# A nanobody against a Pseudomonas anti-sigma factor antagonist

A methionine on the first strand of the target, an anti-sigma factor antagonist from Pseudomonas, offered its flexible, nonpolar side chain to the starting nanobody. Around it lay aromatic residues, an acidic loop and a helix.

Target sequence: MSPMTYFLNDALVVNLDGELDAKSVHDLRPCFEELADAGKSVVLDMSEVSFIDSSGIGAIVFLYKRLVARQFSVSVIGLRPQPRELFMMLRINKTIACHDNLKAFLGRQAHKVAV

Starting nanobody (VHH): EVQLVESGGGLVQTGGSLRLSCTASGSTFSKYSYGWYRQVPGTQYELVAGIKSNGKTLYEDSVKGRFTISRDNAKNTLYLQMNSLKPEDTGMYYCAGPERRYILLSWGQGTQVTVSS

Here is the predicted structure of the unmutated complex.
């Protein structure tokens, strides 16, 4: 697992790839700890993530809970079929905002701010 | 602590090519992801292209098929091959990547790219 983090407006985008399982979550732990403490909202770009299991879901929920407690948000973009099905089955998509891509995320954010 | 030095910018005509280089000092280049960013005057910085430590790449939509990011870990060097350049590609180009952490980026001083018609 090799995350790439970059700034976009007031948020951090994290591009993930491969499989989000127990092994990759262990490798991602330092990155997710930093994100939880960064003082910025996070966008997880999962467009290159082919698979997620319960360990991966747990990591995302951990990050969500840490950020929401500090009044920051987590959004997810680019869910592929398997991760999308798991998010829907566990109703994670009802708690964590999901968008098709970064453009859709930005469009929603700009709509909220433009007033 | 990582230090980044960009080179390869310049003036080029529409349709031309440039190759940007970024040399990193420090022992951890191969461990982290790096990217090329640009600022068009009067705009925010935008990620142009990124390359992860595992070699996977990502591109901003407007440069896909024209730009190619690459890295040489033996030389601690990041590259951006820019083909089919357009006036809209004019701007200051920076390489950036993490210092010791995933989210604290170190930035180079930038290299100017100017594309004339």
């Amino acid at each position: 697992m090799s995350p790439m983090t970059y700034f976009l407006n007031d948020a951090l985008v994290v591009n993930l790839d491969g499989e989000l399982d127990a092994k990759s979550v262990h490798d991602l732990r330092p990155c997710f700890e930093e994100l939880a403490d960064a003082g910025k909202s996070v966008v997880l770009d999962m467009s290159e993530v082919s698979f997620i299991d319960s360990s991966g879901i747990g990591a995302i929920v951990f990050l969500y809970k840490r950020l929401v407690a500090r009044q920051f948000s987590v959004s997810v973009i680019g869910l592929r079929p398997q991760p999308r099905e798991l998010f829907m089955m566990l109703r994670i998509n009802k708690t964590i905002a999901c968008h098709d891509n970064l453009k859709a995320f930005l469009g929603r954010q700009a709509h909220k701010v433009a007033v | 602590e990582v230090q980044l030095v960009e080179s390869g910018g310049g003036l080029v005509q529409t349709g031309g090519s440039l190759r940007l280089s970024c040399t990193a000092s420090g022992s951890t280049f191969s461990k982290y992801s790096y990217g090329w960013y640009r600022q068009v005057p009067g705009t925010q910085y935008e990620l142009v292209a990124g390359i992860k430590s595992n070699g996977k790449t990502l591109y901003e939509d407007s440069v896909k098929g024209r730009f190619t990011i690459s890295r040489d870990n033996a030389k601690n060097t990041l590259y951006l091959q820019m083909n089919s350049l357009k006036p809209e590609d004019t701007g200051m180009y920076y390489c950036a990547g993490p210092e010791r952490r995933y989210i604290l980026l170190s930035w180079g001083q930038g290299t100017q790219v100017t594309v004339s018609s």

Residues are numbered sequentially along each chain, not by an antibody scheme. All structures and changes in binding described here were predicted by computation, and none was observed experimentally.

The methionine, target M4, lay against binder S33, L47 and K52. Nearby, the nanobody framework covered target Y6, CDR2 paired with target D17, and CDR3 reached the helix bearing target E34. Each round was compared with the working design, the best one up to that point.

## Round 1: G50R, I51V, Y102T

G50R and I51V in CDR2, with Y102T in CDR3, greatly reduced predicted binding. Binder G50 and I51 had only grazed target M4, whereas Y102 had rested against target P3, P30, C31 and E34. The variant could not be placed reliably, so crowding by arginine and loss of the ring remained only possible causes.

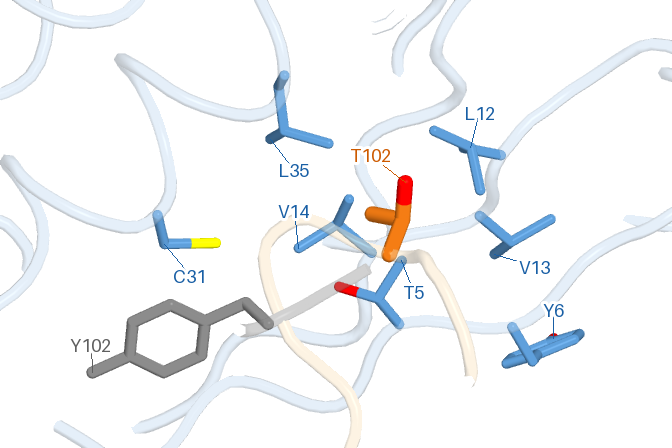
Y102T overlaid on the earlier pose near target T5, L12 and C31, with the old side chain gray, the new one orange and target residues blue. These views use one predicted model apiece and draw its polar contacts as dashes; a bond that most other predictions lack is treated as absent in the text.

## Round 2: L58Y, R101S, Y102P

With L58Y, R101S and Y102P, the nanobody scored far below the working design, and its placement was uncertain. Binder L58 in CDR2 had made only light contact, while R101 had formed a salt bridge with target E34. Serine lacks that charge, and proline lacks both tyrosine's aromatic ring and a backbone NH. Any of these changes could have mattered.

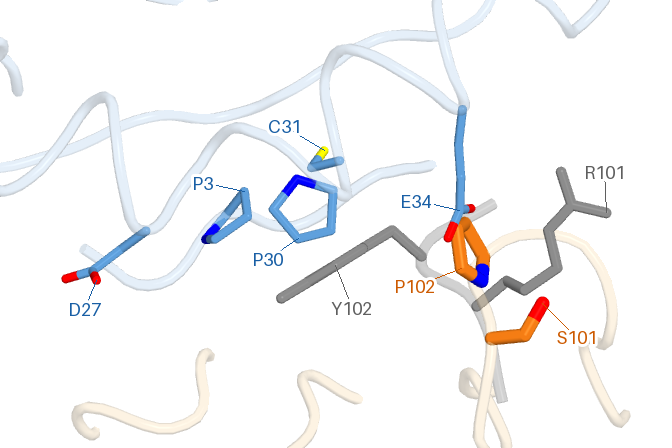
Y102P and R101S overlaid on the earlier pose near target P30, C31 and E34.

## Round 3: G50Q

G50Q alone made the nanobody much less likely to bind, by the model. No dependable complex emerged. Glycine has no side chain, so its faint contact with target M4 probably concealed a need for space.

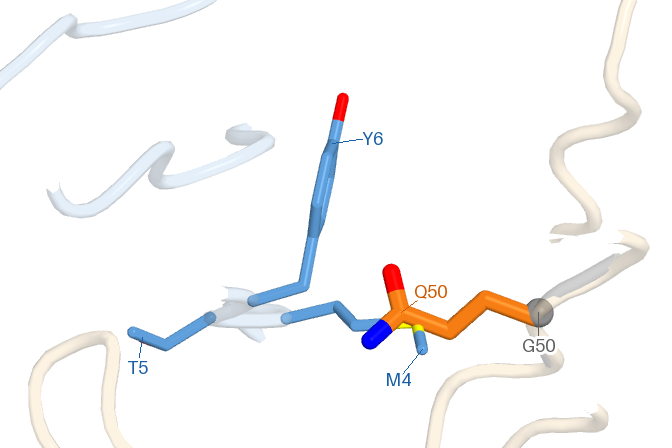
G50Q overlaid on the earlier pose beside target M4, T5 and Y6.

## Round 4: Y102F

Y102F was expected to reduce affinity sharply, and left the binding geometry unresolved. The mutation removed only a hydroxyl. Binder Y102 had hydrogen-bonded to target E34 through its backbone, so the contacts did not explain the loss.

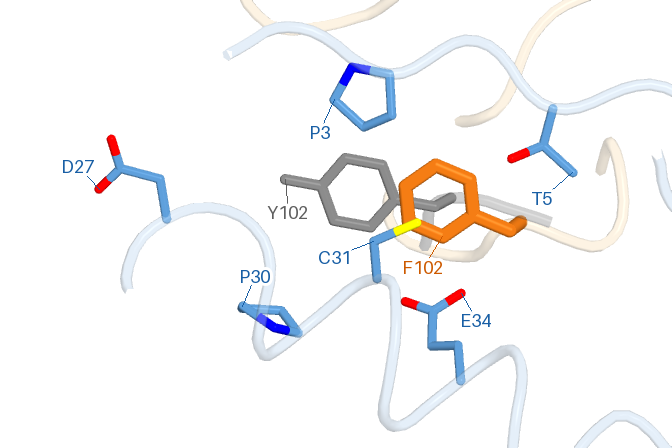
Y102F overlaid on the earlier pose among target P3, P30, C31 and E34.

## Round 5: L58T

Predicted binding fell steeply with L58T, and no trustworthy arrangement was found. Binder L58 had brushed target M4, Y6 and N15. The shorter, more polar threonine may have covered that patch poorly. The starting nanobody remained the working design.

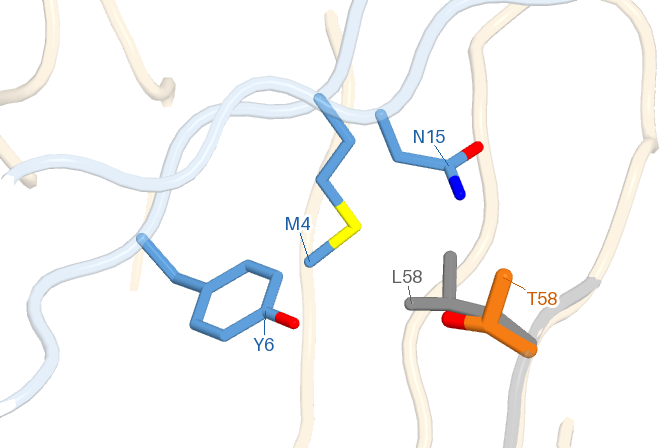
L58T overlaid on the earlier pose near target M4, Y6 and N15.

## Round 6: K31S, R100T, L104P

K31S in CDR1, with R100T and L104P in CDR3, improved predicted binding, and all three were carried forward. None of the old residues had held a steady contact. Now binder T100 hydrogen-bonded to target E34, P104 lay along target T5, Y6 and F7, and neighboring I103 also reached target F7. Binder S31 stayed unengaged. The CDR3 contacts plausibly supplied the gain, although no mutation was tested alone.

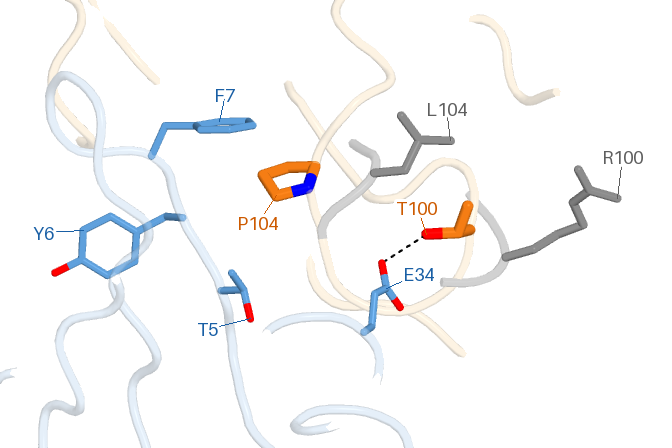
L104P and R100T with target T5, Y6, F7 and E34.

## Round 7: K56R

K56R left predicted binding essentially unchanged and was not kept. This CDR2 residue still leaned on target D17, but its salt bridge moved from D17 to target E48, apparently an even exchange of acidic partners.

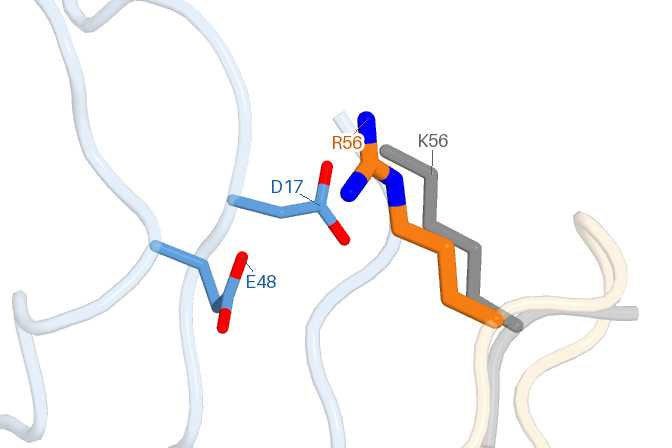
K56R beside target D17 and E48.

## Round 8: L105G

L105G was expected to enhance affinity and entered the working design. Leucine and glycine alike only skimmed target F7, but neighboring contacts shifted. The backbone of binder Y102 gained a hydrogen bond to target T5. Binder I103 met target L35, giving up target F7 and a backbone hydrogen bond to target E34. Glycine's flexibility may have let CDR3 settle differently.

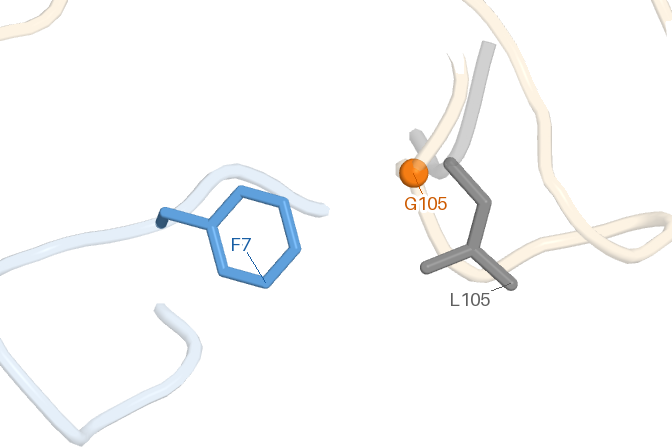
L105G beside target F7.

## Round 9: G50R, L58N, G105I

The combination G50R, L58N and G105I scored far below the working design and yielded no credible complex. It put bulk at binder position 50 beside target M4, replaced a leucine now nestled against target M4 and N15, and removed the new CDR3 glycine. Earlier single mutations made each a plausible contributor.

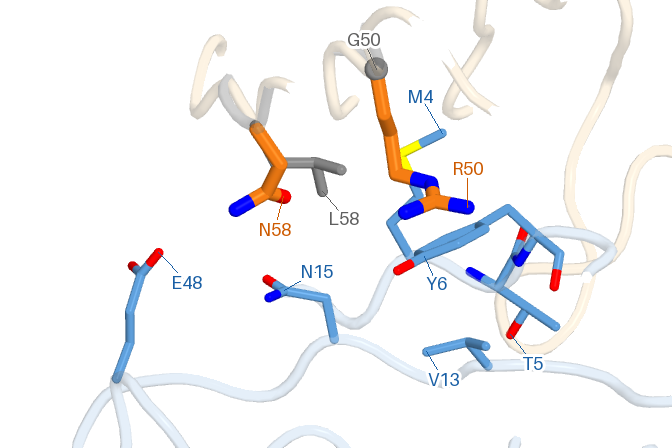
L58N and G50R overlaid on the earlier pose near target M4, Y6 and N15.

## Round 10: G35E

After G35E in CDR1, predicted binding was greatly reduced. Glycine had scarcely reached target M4, whereas glutamate pressed against target M4 and Y6. The added contact probably came at the cost of burying a charge against largely nonpolar groups.

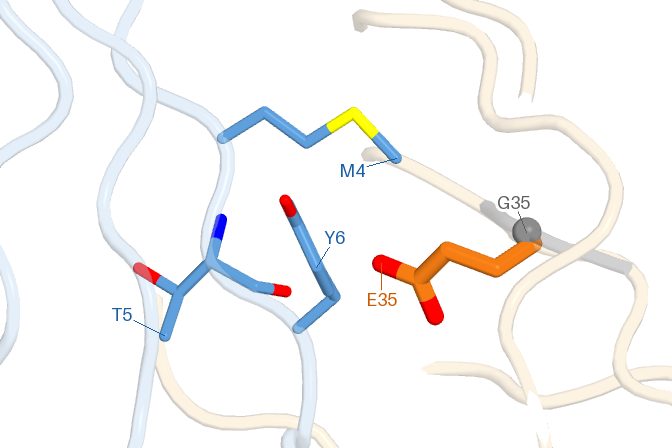
G35E with target M4, T5 and Y6.

## Round 11: S33N

S33N scored about level with the working design and was set aside. This CDR1 residue kept its contact with target M4 and added a hydrogen bond to the backbone of target P3. Binder N54 meanwhile lost contact with target S2, perhaps offsetting the gain.

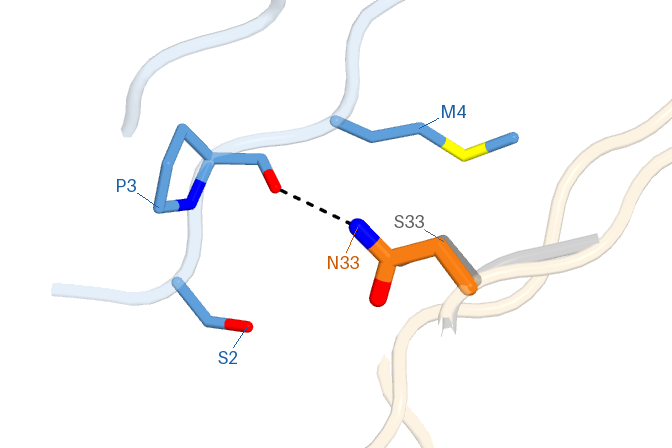
S33N with target S2, P3 and M4.

## Round 12: S33N, K56R, P104L

Together, S33N, K56R and P104L made the nanobody more likely to bind, by the model, and this variant became the working design. Binder N33 again bonded to the backbone of target P3. Binder R56 formed a salt bridge with target D17 alone, where lysine had by then also reached target E48.

At binder position 104, proline's contacts with target T5, Y6, F7 and L12 gave way to leucine's with target M4. Binder L104 and Y102 both made backbone-to-backbone hydrogen bonds with target T5, while Y102 released target E34. Restoring the NH that proline lacks may have favored this strand-like pairing. The other two mutations had been neutral separately, but P104L was never isolated.

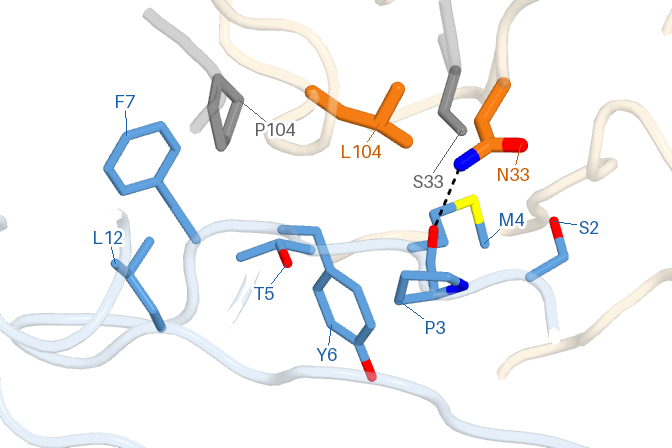
P104L and S33N along target P3, M4, T5, Y6 and F7.

## Round 13: Y34N, I51V, Y102F

Y34N, I51V and Y102F reduced predicted binding. Binder positions 34 and 51 stayed at the fringe of target M4, F102 preserved the tyrosine's contacts, and binder S53 gained a hydrogen bond to target S2. These contacts did not account for the decline.

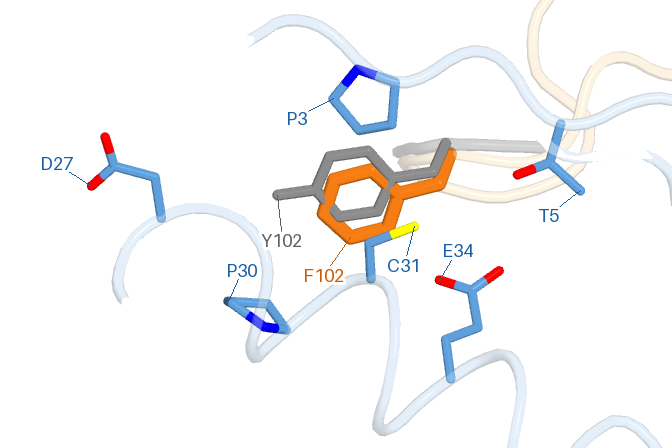
Y102F among target P3, T5, P30 and C31.

## Round 14: G105S

G105S scored below the working design. Serine made fuller contact with target F7, yet fared worse than glycine, as leucine had. This suggested that small size or backbone freedom mattered more here than contact.

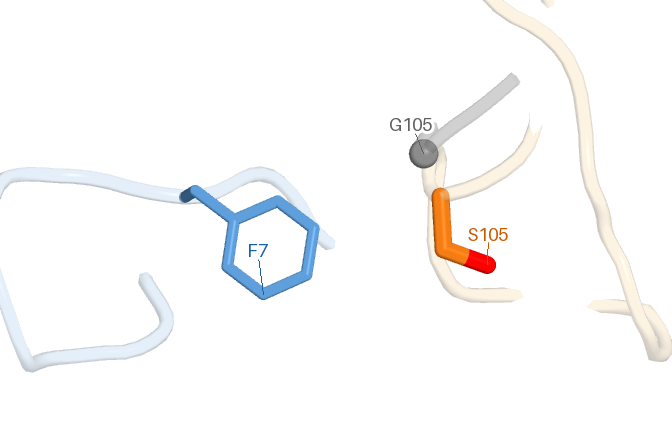
G105S beside target F7.

## Round 15: G50M, Y102M, L104Q

G50M, Y102M and L104Q were expected to reduce affinity severely, and the model found no convincing placement. Possible causes included crowding near target M4, loss of the ring against target P3, P30 and C31, and a polar amide where leucine had met target M4.

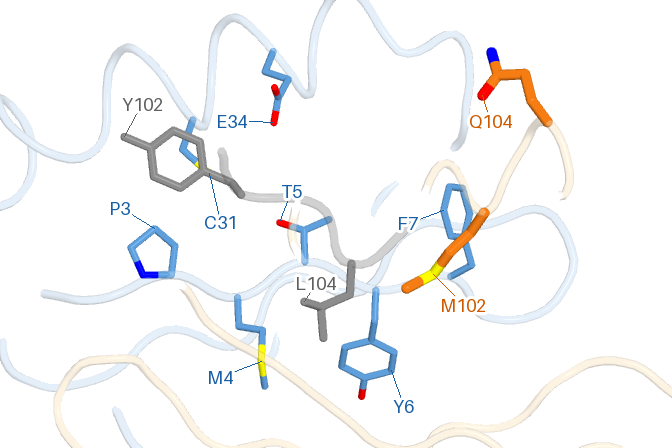
Y102M and L104Q overlaid on the earlier pose near target P3, M4, T5 and C31.

## Round 16: K52N, T100S, I103L

K52N, T100S and I103L left the nanobody far less likely to bind, by the model. Binder K52 had spanned target S2, M4, N15 and D17, and the short, neutral asparagine lost N15 and the D17 salt bridge. Binder S100 kept only the hydrogen bond to target E34, while L103 traded target F7 and E34 for L12. Binder N33 and Y37 lost contacts too. The lysine's network was a likely factor, though it was not tested separately.

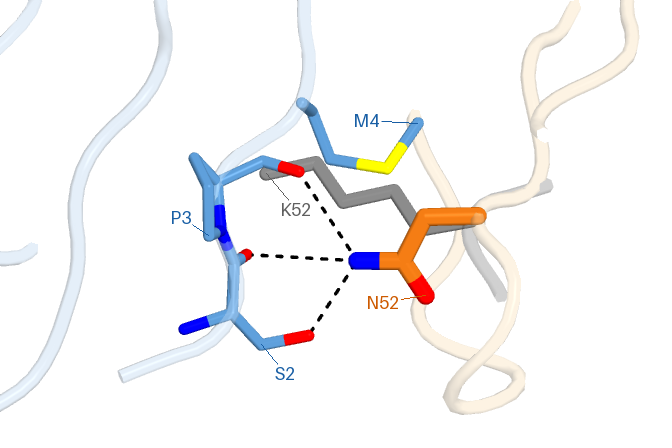
K52N near target S2, P3 and M4, with the old binder overlaid on the new pose.

## Round 17: T100D

With T100D, predicted binding was much reduced. Threonine's hydrogen bond to target E34 was replaced by a close approach of like charges. Repulsion probably outweighed the backbone hydrogen bond that binder Y102 regained with that glutamate.

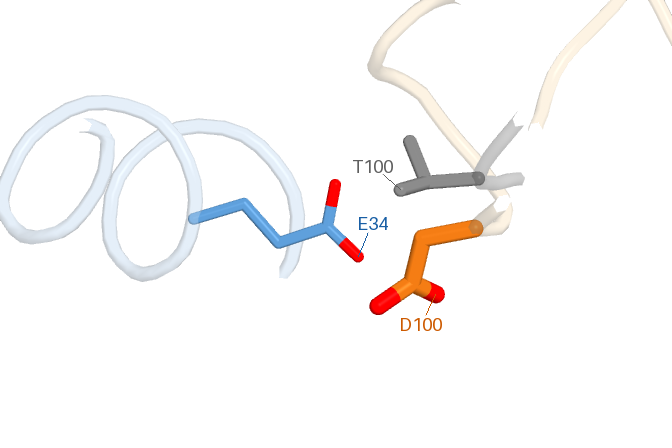
T100D beside target E34.

## What the target wants

The best design came from round 12 and scored far above the start, with a confidently predicted interface. It carried K31S, S33N, K56R, R100T and L105G, position 104 having returned to leucine.

Final nanobody: EVQLVESGGGLVQTGGSLRLSCTASGSTFSSYNYGWYRQVPGTQYELVAGIKSNGRTLYEDSVKGRFTISRDNAKNTLYLQMNSLKPEDTGMYYCAGPETRYILGSWGQGTQVTVSS

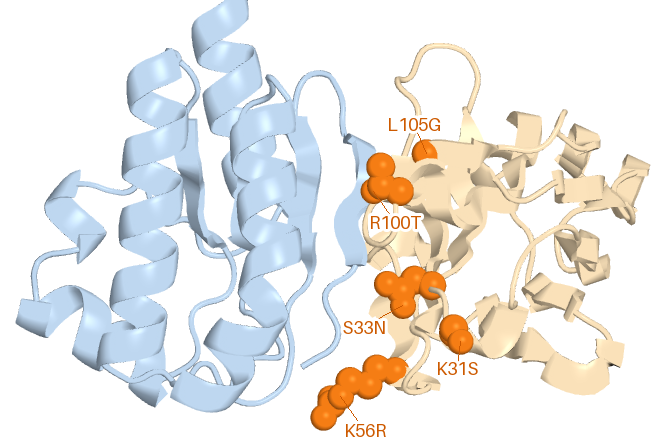
The final complex, with the target pale blue, the binder pale orange and side chains that differ from the start as orange spheres.

The predictions favored nonpolar cover for the target's first strand, with binder L58 and L104 against target M4, and framework Y37 and L47 against target Y6. Target D17 was best matched by positive charge, from lysine at binder position 52 and lysine or arginine at 56. Serine or asparagine suited binder position 33.

In CDR3, the model preferred a neutral hydrogen-bonding threonine at 100 facing target E34, tyrosine at 102 against target P3, P30 and C31, and glycine at 105. Binder I103 supplied nonpolar contact, while the backbones on either side paired with target T5.

The predictions argued against bulk at binder position 50, acidic residues at 35 or 100, a short polar residue at 58, and replacement of Y102, even by phenylalanine. Several of the most sensitive positions hardly contacted the target, and at the glycines tested, the model favored leaving the space empty.